Interviewer: The target is a putative endonuclease from Bacteroidota, possibly a single domain of it: MKLFYVYIVECSDKSYYTGFTSNLDKRIVEHNVGTHDNAYTLKRRPVILKWTEQFTDLNPAIAVEKQIKGWSHKKKRHL
The binder is an antibody Fv, numbered sequentially along each chain: VH: EVQLVESGGGLVQPGGSLRLSCAASGFSVKYFGIHWVRQAPGKGLEWVAEFWRFPSLIYYADSVKGRFTISADTSKNTAYLQMNSLRAEDTAVYYCARREPDEGTVDSGDRLKYWGQGTLVTVSS VL: DIQMTQSPSSLSASVGDRVTITCRASQSIDHYLAWYQQKPGKAPKLLIYSASTLQSGVPSRFSGSRSGTDFTLTISSLQPEDFATYYCQQGYDYVLTFGQGTKVEIK

Predicted structure:
């Protein structure tokens, strides 16, 4: 069974980033190593995982990620 | 197409109870937050409550906390607002509403794109 | 709670007029400000979000701007269908709040 993750990280500037992945541990490492040149998190490292939820279906995970992505950082912090 | 339909409003005496329903179509209440917003006759909008099943999240306005309970039945795709210990100041049209998902990099905060037509609750002796 | 103070409470205007409505937040809310239009007997309609982003399907005569905690809704040339009540709403906090509303009336 393949799992999907929606997650929130806190960045070094106290901003919050919402993401989606099938491999959470790897993705957090990628953020902190700086694998992707254009990532929002690249200049805001280190990042700390603050919240995650797992899903068995792709479409609900995408829908939830798009909803939470739009939350203010204050609302994300309270999660 | 996203639609929200409120029902369950009516006349109730002070101290009474009433349960409002918000029937949803075009999306699942399991994965989308539902807000309740009310408007007293001739007055402005007042946010009442927000419910998310997933992630699990519930918030209430101070004016209704302890008296109102928001919930959902995912099998009926319906959200509920249980209103207890009703007061005259709870008289209003009650709307349920849902935010629009963000696309791309814009974080917009909570904004309510989809609204029902409202249901009237009158609390009077 | 974050209070949203909206002004004026009402105004009278003619078709073609430029109309400006302001909303002030009691604390910083960044860009998390939405504007709604409401006609009698109808649910509110989202016009603008993120302070200045026009909702899809909303005419370009509507615009929004921000200066610190002060937010402005502008209608560049008022049309007959624009006579309505307008509300601002902060979406920063987990407890949402609306301004008191501005009624735009025909004169």
């Amino acid at each position: 069974m393949k799992l999907f993750y929606v997650y929130i990280v806190e960045c070094s500037d106290k901003s919050y980033y919402t993401g989606f992945t099938s491999n959470l541990d790897k993705r957090i490492v990628e953020h902190n190593v700086g694998t992707h040149d254009n990532a929002y998190t690249l200049k805001r490292r280190p990042v700390i995982l603050k919240w995650t939820e797992q899903f068995t279906d792709l479409n609900p995970a995408i829908a939830v990620e798009k909803q939470i992505k739009g939350w203010s950082h204050k609302k994300k912090r309270h999660l | 197409e996203v639609q929200l339909v409120e029902s369950g409003g009516g006349l109730v005496q002070p101290g009474g109870s009433l349960r409002l329903s918000c029937a949803a179509s075009g999306f699942s209440v399991k994965y989308f937050g539902i807000h309740w917003v009310r408007q007293a006759p001739g007055k402005g909008l007042e946010w009442v409550a927000e419910f998310w099943r997933f992630p699990s999240l519930i918030y209430y306005a101070d004016s209704v906390k302890g008296r109102f309970t928001i919930s959902a039945d995912t099998s009926k795709n319906t959200a509920y607002l249980q209103m207890n210990s009703l007061r005259a100041e709870d008289t209003a049209v009650y709307y349920c509403a849902r935010r629009e998902p963000d696309e791309g990099t814009v974080d917009s905060g909570d904004r309510l794109k989809y609204w029902g037509q409202g249901t009237l609750v009158t609390v009077s002796s | 709670d974050i209070q949203m103070t909206q002004s004026p409470s009402s105004l009278s205007a003619s078709v073609g007029d430029r109309v400006t409505i302001t909303c002030r937040a009691s604390q910083s809310i960044d860009h998390y400000l939405a504007w709604y239009q409401q006609k009698p007997g109808k649910a509110p309609k989202l016009l603008i979000y993120s302070a200045s982003t026009l909702q899809s399907g909303v005419p370009s005569r509507f615009s929004g701007s921000r200066s610190g905690t002060d937010f402005t809704l502008t209608i560049s040339s008022l049309q007959p269908e624009d006579f309505a009540t307008y509300y601002c709403q902060q979406g920063y906090d987990y407890v949402l709040t609306f301004g008191q509303g501005t009624k735009v009336e025909i004169k």
Structures and binding changes alike are computed, the changes being read from how a structure prediction model scores each mutant's interface, and nothing here is measured.
Take heavy-chain Tyr31Asp first. Tyr31, in CDR-H1, packs on the target's Phe55, Pro60 and Val64. Is that mutant worth synthesizing if my goal is tighter binding?

Designer: No, it is predicted to bind far worse, so the parent sequence stands. The model finds no placement for Asp31 it can trust, so there are no new contacts to read. The likely reason is that a small, charged side chain suits this mostly nonpolar patch poorly.

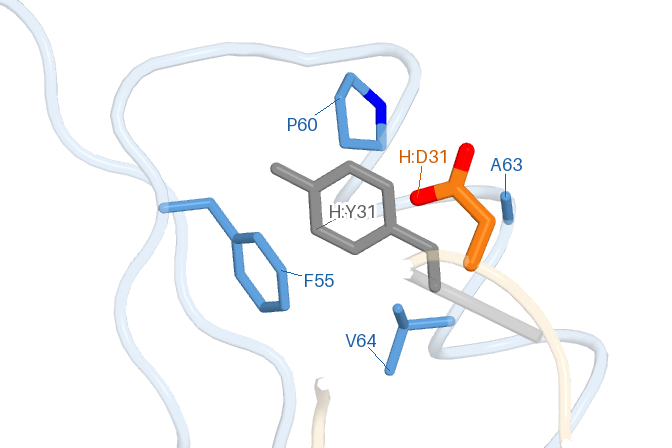
Heavy-chain Tyr31Asp, with the old side chain in gray, the new one in orange and the target's Phe55, Pro60, Ala63 and Val64 in blue. Throughout, dashed lines are the polar contacts of just the one model drawn; some don't hold up in repeat predictions, and the text doesn't count them.

Interviewer: Please excuse the basic question, but what does heavy-chain Leu57Tyr do to affinity for the target? Leu57, in CDR-H2, packs on the target's Trp71.

Designer: It is predicted to leave it about the same, so the parent sequence stays. Tyr57 keeps Trp71 and adds the target's Lys75 and His78, and light-chain Tyr94 picks up Lys75. Meanwhile heavy-chain Phe54 loses its packing on the target's Phe55. Perhaps that loss offsets the larger ring's extra contacts.

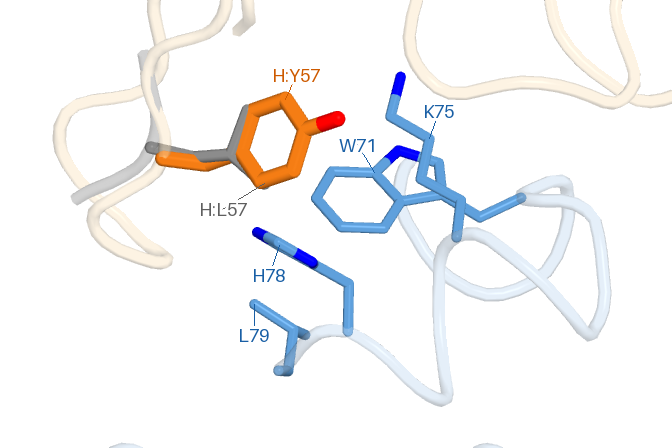
Heavy-chain Leu57Tyr beside the target's Trp71, Lys75, His78 and Leu79.

Interviewer: Next, three heavy-chain swaps in CDR-H3 at once: Asp107Tyr, Ser108Thr and Gly109Phe. Asp107 packs on the target's Gly70, while Ser108 and Gly109 each make a backbone-to-backbone hydrogen bond with it. If you tried them together, what outcome for binding would you anticipate?

Designer: A steep decline, by the model's prediction, and the parent sequence is kept. None of the three new residues gets a reliable placement. All three side chains are bulkier, which may not suit a loop lying close to the target's backbone, but the trial can't say which swap does the harm.

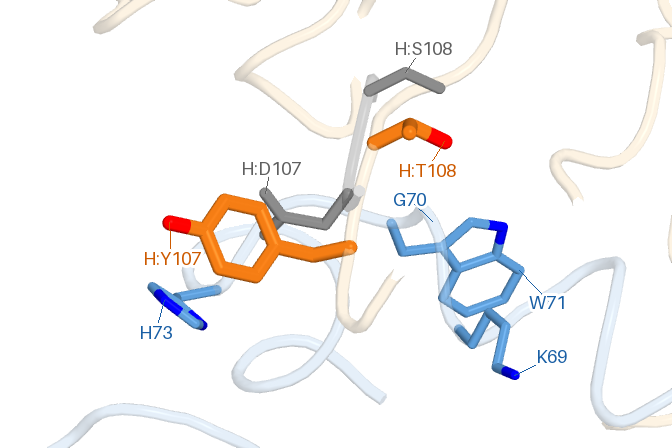
Heavy-chain Asp107Tyr and Ser108Thr near the target's Lys69, Gly70, Trp71 and His73.

Interviewer: Does heavy-chain Asp102Ser strengthen how the binder holds onto the target? Asp102, in CDR-H3, packs on the target's Gly70 and shares a backbone-to-backbone hydrogen bond with its Lys66.

Designer: No, binding is predicted to get weaker, and the parent sequence is unchanged. Ser102 keeps the backbone bond and adds one from its side chain to Lys66's backbone, but it loses Gly70. Nearby, heavy-chain Glu103 loses its salt bridge with Lys66, Arg99 its packing on Gly70, and Phe54 its packing on Phe55. Removing a negative charge beside the target's lysines probably hurts.

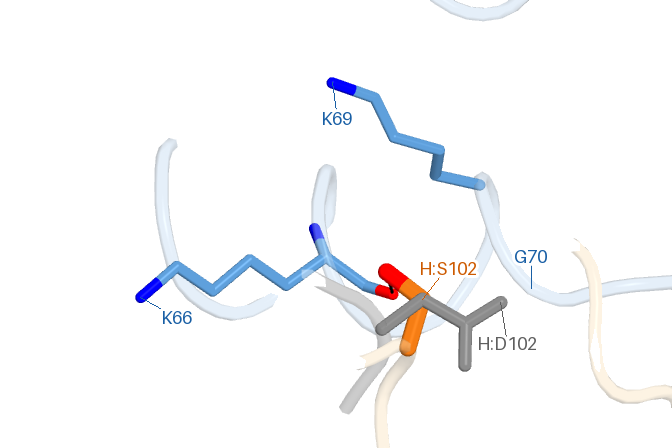
Heavy-chain Asp102Ser with the target's Lys66, Lys69 and Gly70.

Interviewer: Over to CDR-L3. Light-chain Tyr92 packs on the target's Lys74, and its backbone hydrogen-bonds to Ser72. Does Tyr92Asp compromise binding relative to the parent sequence?

Designer: No, it's a predicted improvement, and this mutant becomes the parent sequence. Asp92 keeps both contacts and forms a salt bridge with Lys74, although neighboring light-chain Asp93 gives up its own with that lysine. An added negative charge plausibly suits a lysine, and the backbone bond survives the change of side chain.

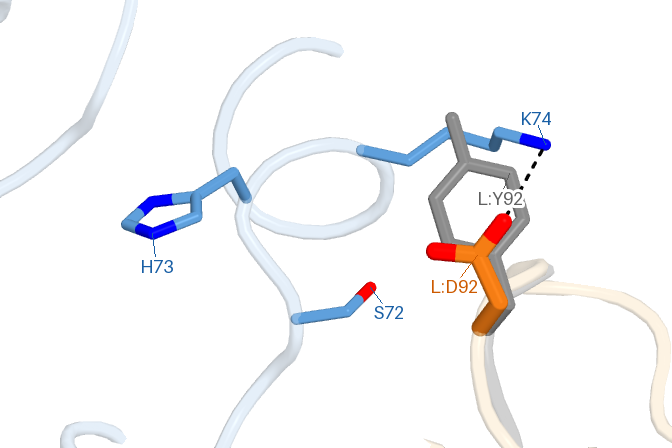
Light-chain Tyr92Asp with the target's Ser72, His73 and Lys74.

Interviewer: With that new parent sequence, is heavy-chain Tyr31Asp worth synthesizing now? Tyr31 still packs on the target's Phe55, Pro60 and Val64.

Designer: No, it is again predicted to bind far worse, and the parent sequence holds. Once more the model can't place Asp31 with confidence. The same mismatch between a charged side chain and a largely nonpolar patch would account for it.

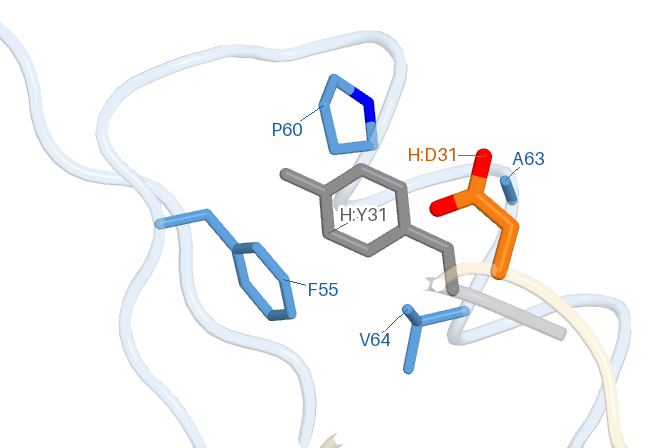
Heavy-chain Tyr31Asp laid onto the earlier design's pose, with the target's Phe55, Pro60, Ala63 and Val64.

Interviewer: Then a gentler change at that position: what does heavy-chain Tyr31Phe do to affinity? It starts from the same three contacts.

Designer: It is predicted to reduce it greatly, so the parent sequence remains. Phe31 packs on the same three target residues. Heavy-chain Arg99 and Pro101 even gain contacts with the target's Gln67, while Phe54 loses Val64. The listed contacts don't explain so large a drop. The swap removes only a hydroxyl, so that polar group may matter here.

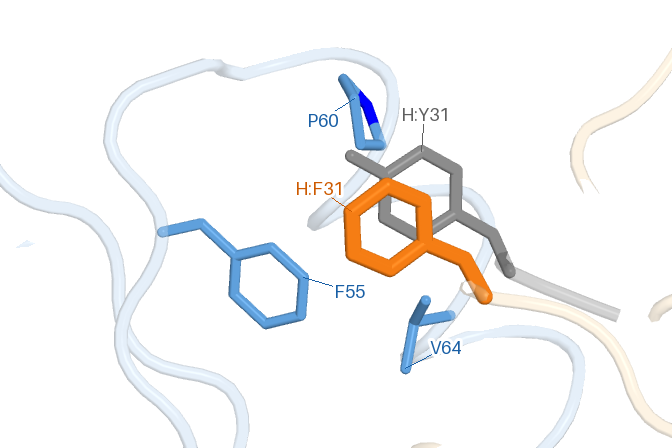
Heavy-chain Tyr31Phe against the target's Phe55, Pro60 and Val64.

Interviewer: Back to heavy-chain position 57, where Leu57 packs on the target's Trp71. If you tried Leu57Val, what outcome would you anticipate?

Designer: An improvement, as predicted, and this mutant becomes the parent sequence. Yet Val57 only grazes the target's Trp71 and Leu79, so the contacts don't explain the gain. A smaller nonpolar side chain may simply fit better.

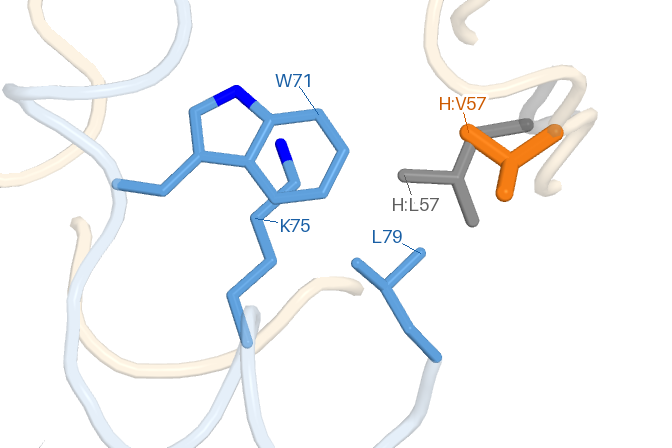
Heavy-chain Leu57Val near the target's Trp71, Lys75 and Leu79.

Interviewer: Does heavy-chain Glu50Tyr strengthen the binder's hold? Glu50, in CDR-H2, forms a salt bridge with the target's Lys75.

Designer: No, the prediction is much weaker binding, and the parent sequence stays put. Tyr50 makes only slight contact with the target's Trp71, and light-chain Tyr94 loses His78. Heavy-chain Tyr31, Trp52 and Pro101 gain contacts with the target's helix, but not enough to compensate. Losing the acid that pairs with Lys75 is the likely cause.

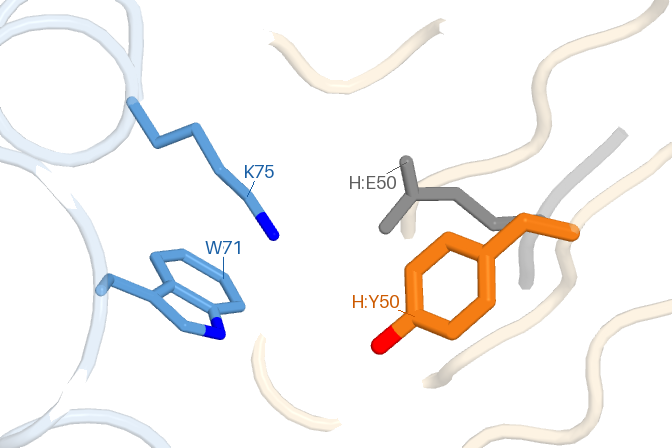
Heavy-chain Glu50Tyr with the target's Trp71 and Lys75.

Interviewer: Does light-chain Gln27Met compromise binding relative to the parent sequence? Gln27, in CDR-L1, only brushes the target's Lys74.

Designer: No, it is predicted to match it, though a match doesn't displace the parent sequence. Met27 touches Lys74 just as lightly, so a side chain this peripheral probably has little influence.

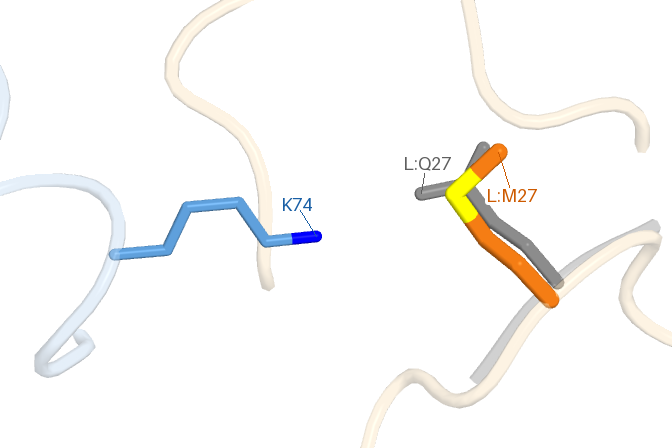
Light-chain Gln27Met and the target's Lys74.

Interviewer: Heavy-chain Trp52, in CDR-H2, packs on the target's Gln67 and Trp71. Is Trp52Asn worth synthesizing for tighter binding?

Designer: Probably not; predicted binding looks about the same, and the parent sequence is retained. Asn52 keeps Trp71 but loses Gln67, while heavy-chain Asp110 gains packing on the target's Lys75. That gain may offset the loss, and the large ring doesn't appear essential.

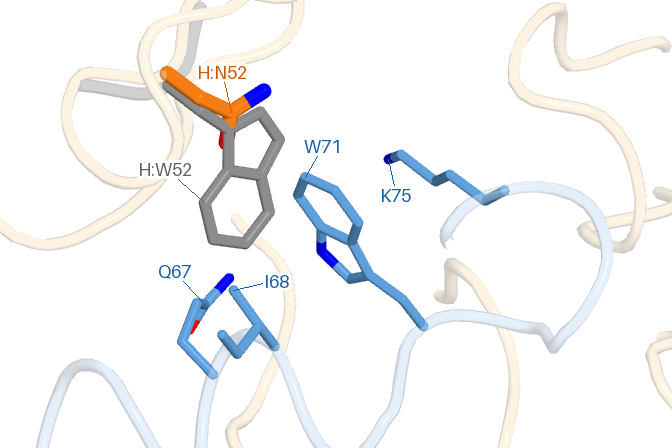
Heavy-chain Trp52Asn with the target's Gln67, Ile68, Trp71 and Lys75.

Interviewer: What does light-chain Tyr32Arg do to affinity? Tyr32, in CDR-L1, packs on the target's Ser72.

Designer: It is predicted to reduce it severely, so the parent sequence stands. Arg32 finds no lasting contact with the target. Heavy-chain Tyr31, Phe32 and Arg99 each lose a contact too, against small gains by heavy-chain Tyr59 and Pro101. A positive charge is probably unwelcome near the target's lysines.

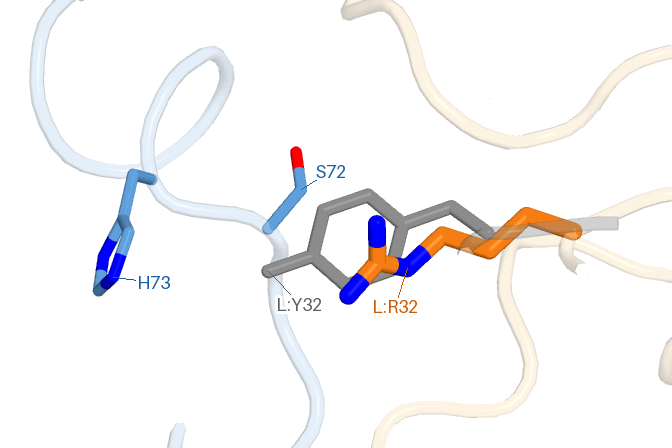
Light-chain Tyr32Arg with the target's Ser72 and His73.

Interviewer: Heavy-chain Tyr31Asp comes up once more, now with Val57 in the parent sequence. Tyr31 packs on the target's Phe55, Pro60 and Val64 as before. What outcome would you anticipate?

Designer: A large decline, by prediction, with no change to the parent sequence. Asp31 still has no dependable placement. Neither carried-forward swap makes the acid acceptable, consistent with a poor match to that patch.

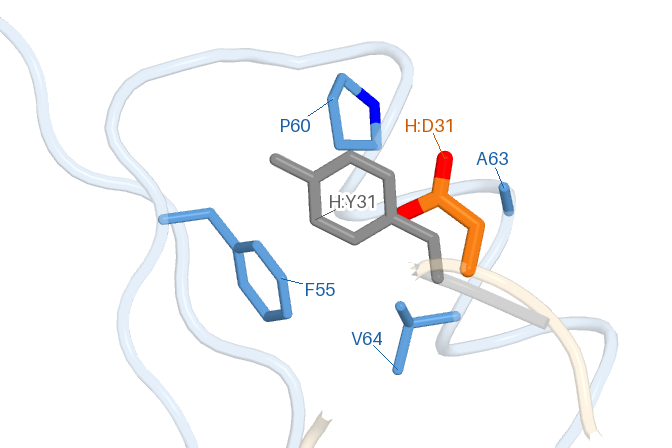
Heavy-chain Tyr31Asp laid onto the earlier design's pose, near the target's Phe55, Pro60, Ala63 and Val64.

Interviewer: Now three heavy-chain swaps together: Phe32Tyr, Arg99Ile and Val106Tyr. Phe32 packs on the target's Ala63 and Gln67. Arg99 packs on Gly70, and its side chain hydrogen-bonds to Gln67's backbone. Val106 has no steady contact. Does the combination strengthen binding?

Designer: Yes, it is predicted to strengthen it, and this mutant becomes the parent sequence. Tyr32 keeps both contacts, Ile99 packs on Gln67, and Tyr106 packs on the target's Lys69. The backbones of heavy-chain Tyr31 and Gly33 gain hydrogen bonds to Gln67, and Pro101 packs there too. Asp102 and Asp107 each lose a contact with Gly70. Less positive charge facing a lysine-rich surface may help, but the credit can't be divided among the three.

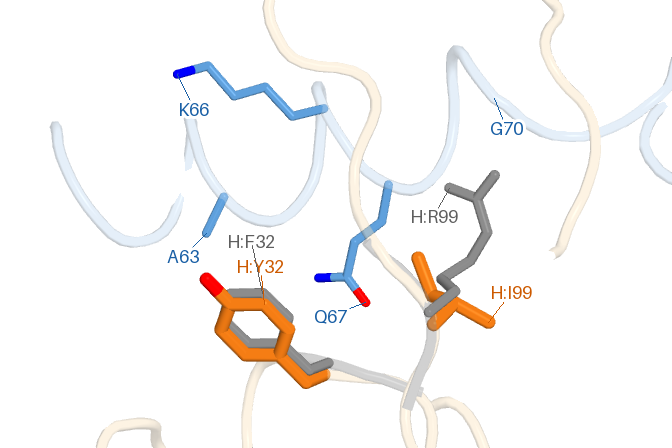
Heavy-chain Phe32Tyr and Arg99Ile with the target's Ala63, Lys66, Gln67 and Gly70.

Interviewer: Does heavy-chain Phe54Leu compromise binding relative to that parent sequence? Phe54, in CDR-H2, packs on the target's Glu53, Phe55 and Val64.

Designer: Yes, predicted binding is weaker, and the parent sequence is kept. Leu54 touches the same three residues, and heavy-chain Ser108 even gains a backbone-to-backbone hydrogen bond with Gly70, so the contacts don't explain the drop. Losing the aromatic ring is a plausible reason.

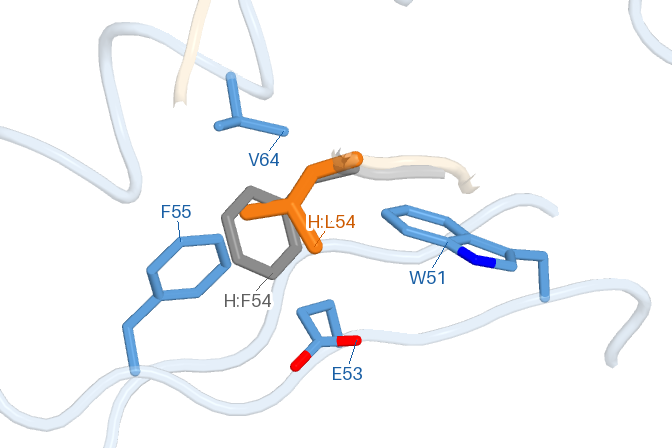
Heavy-chain Phe54Leu with the target's Trp51, Glu53, Phe55 and Val64.

Interviewer: And heavy-chain Tyr106Gln, in CDR-H3, where Tyr106 packs on the target's Lys69: worth synthesizing?

Designer: Probably not for tighter binding; it is predicted to be about level, so the parent sequence stays. Gln106 keeps Lys69, adds packing on the target's Tyr17, and its side chain hydrogen-bonds to Thr18's backbone. Those polar contacts may make up for the lost ring.

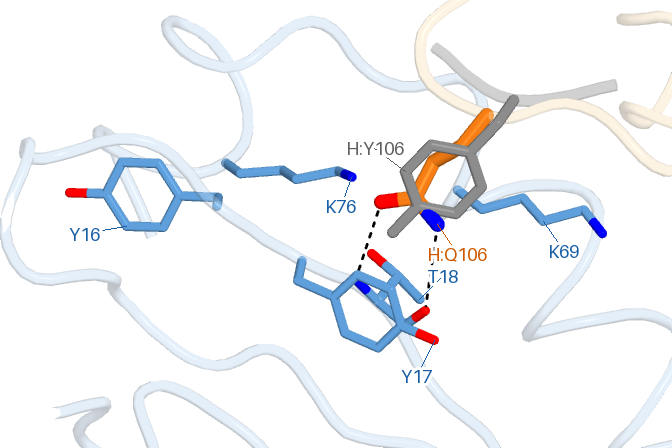
Heavy-chain Tyr106Gln with the target's Tyr16, Tyr17, Thr18, Lys69 and Lys76.

Interviewer: So which design finishes as the overall best?

Designer: The one carrying light-chain Tyr92Asp and heavy-chain Leu57Val, Phe32Tyr, Arg99Ile and Val106Tyr. It is predicted to bind far better than the starting design, and its modelled interface is confident. Its sequences: VH: EVQLVESGGGLVQPGGSLRLSCAASGFSVKYYGIHWVRQAPGKGLEWVAEFWRFPSVIYYADSVKGRFTISADTSKNTAYLQMNSLRAEDTAVYYCARIEPDEGTYDSGDRLKYWGQGTLVTVSS VL: DIQMTQSPSSLSASVGDRVTITCRASQSIDHYLAWYQQKPGKAPKLLIYSASTLQSGVPSRFSGSRSGTDFTLTISSLQPEDFATYYCQQGDDYVLTFGQGTKVEIK

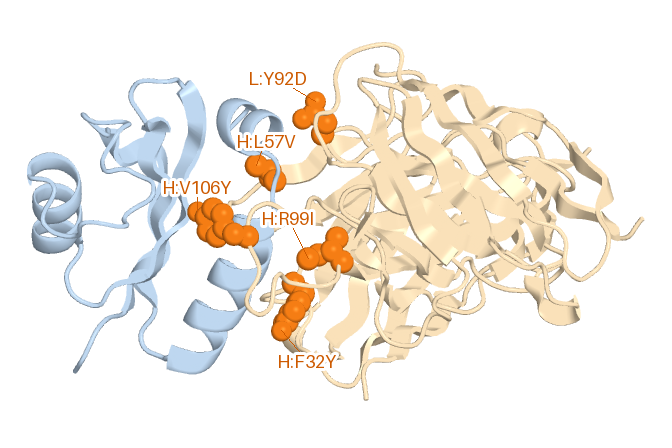
The whole final complex, with the target in pale blue, the binder in pale orange and the side chains that differ from the start as orange spheres.

Interviewer: What does this target want from a binder?

Designer: The predictions favor acids facing its lysines. Heavy-chain Glu50 pairs with Lys75, and its swap to tyrosine is costly; light-chain Asp92 suits Lys74; heavy-chain Asp102 beats serine beside Lys66. They also favor aromatic rings at two heavy-chain positions: tyrosine at 31, where both aspartate and phenylalanine fail badly, and phenylalanine rather than leucine at 54. Light-chain 32 favors tyrosine over arginine.

Other positions are more forgiving. Heavy-chain 57 does best with a small nonpolar valine, while leucine and tyrosine rank level. Heavy-chain 52 accepts tryptophan or asparagine, 106 accepts tyrosine or glutamine, and light-chain 27 hardly matters. Tyr32 and Ile99 in the heavy chain look favorable only as part of a set with Tyr106.

What to avoid is an acid at heavy-chain 31, arginine at light-chain 32, and the bulky trio at heavy-chain 107 to 109, though which of those three is to blame remains open. And count contacts with caution: Val57 touches less than leucine yet ranks better, while Phe31 keeps every contact of its own and ranks far worse.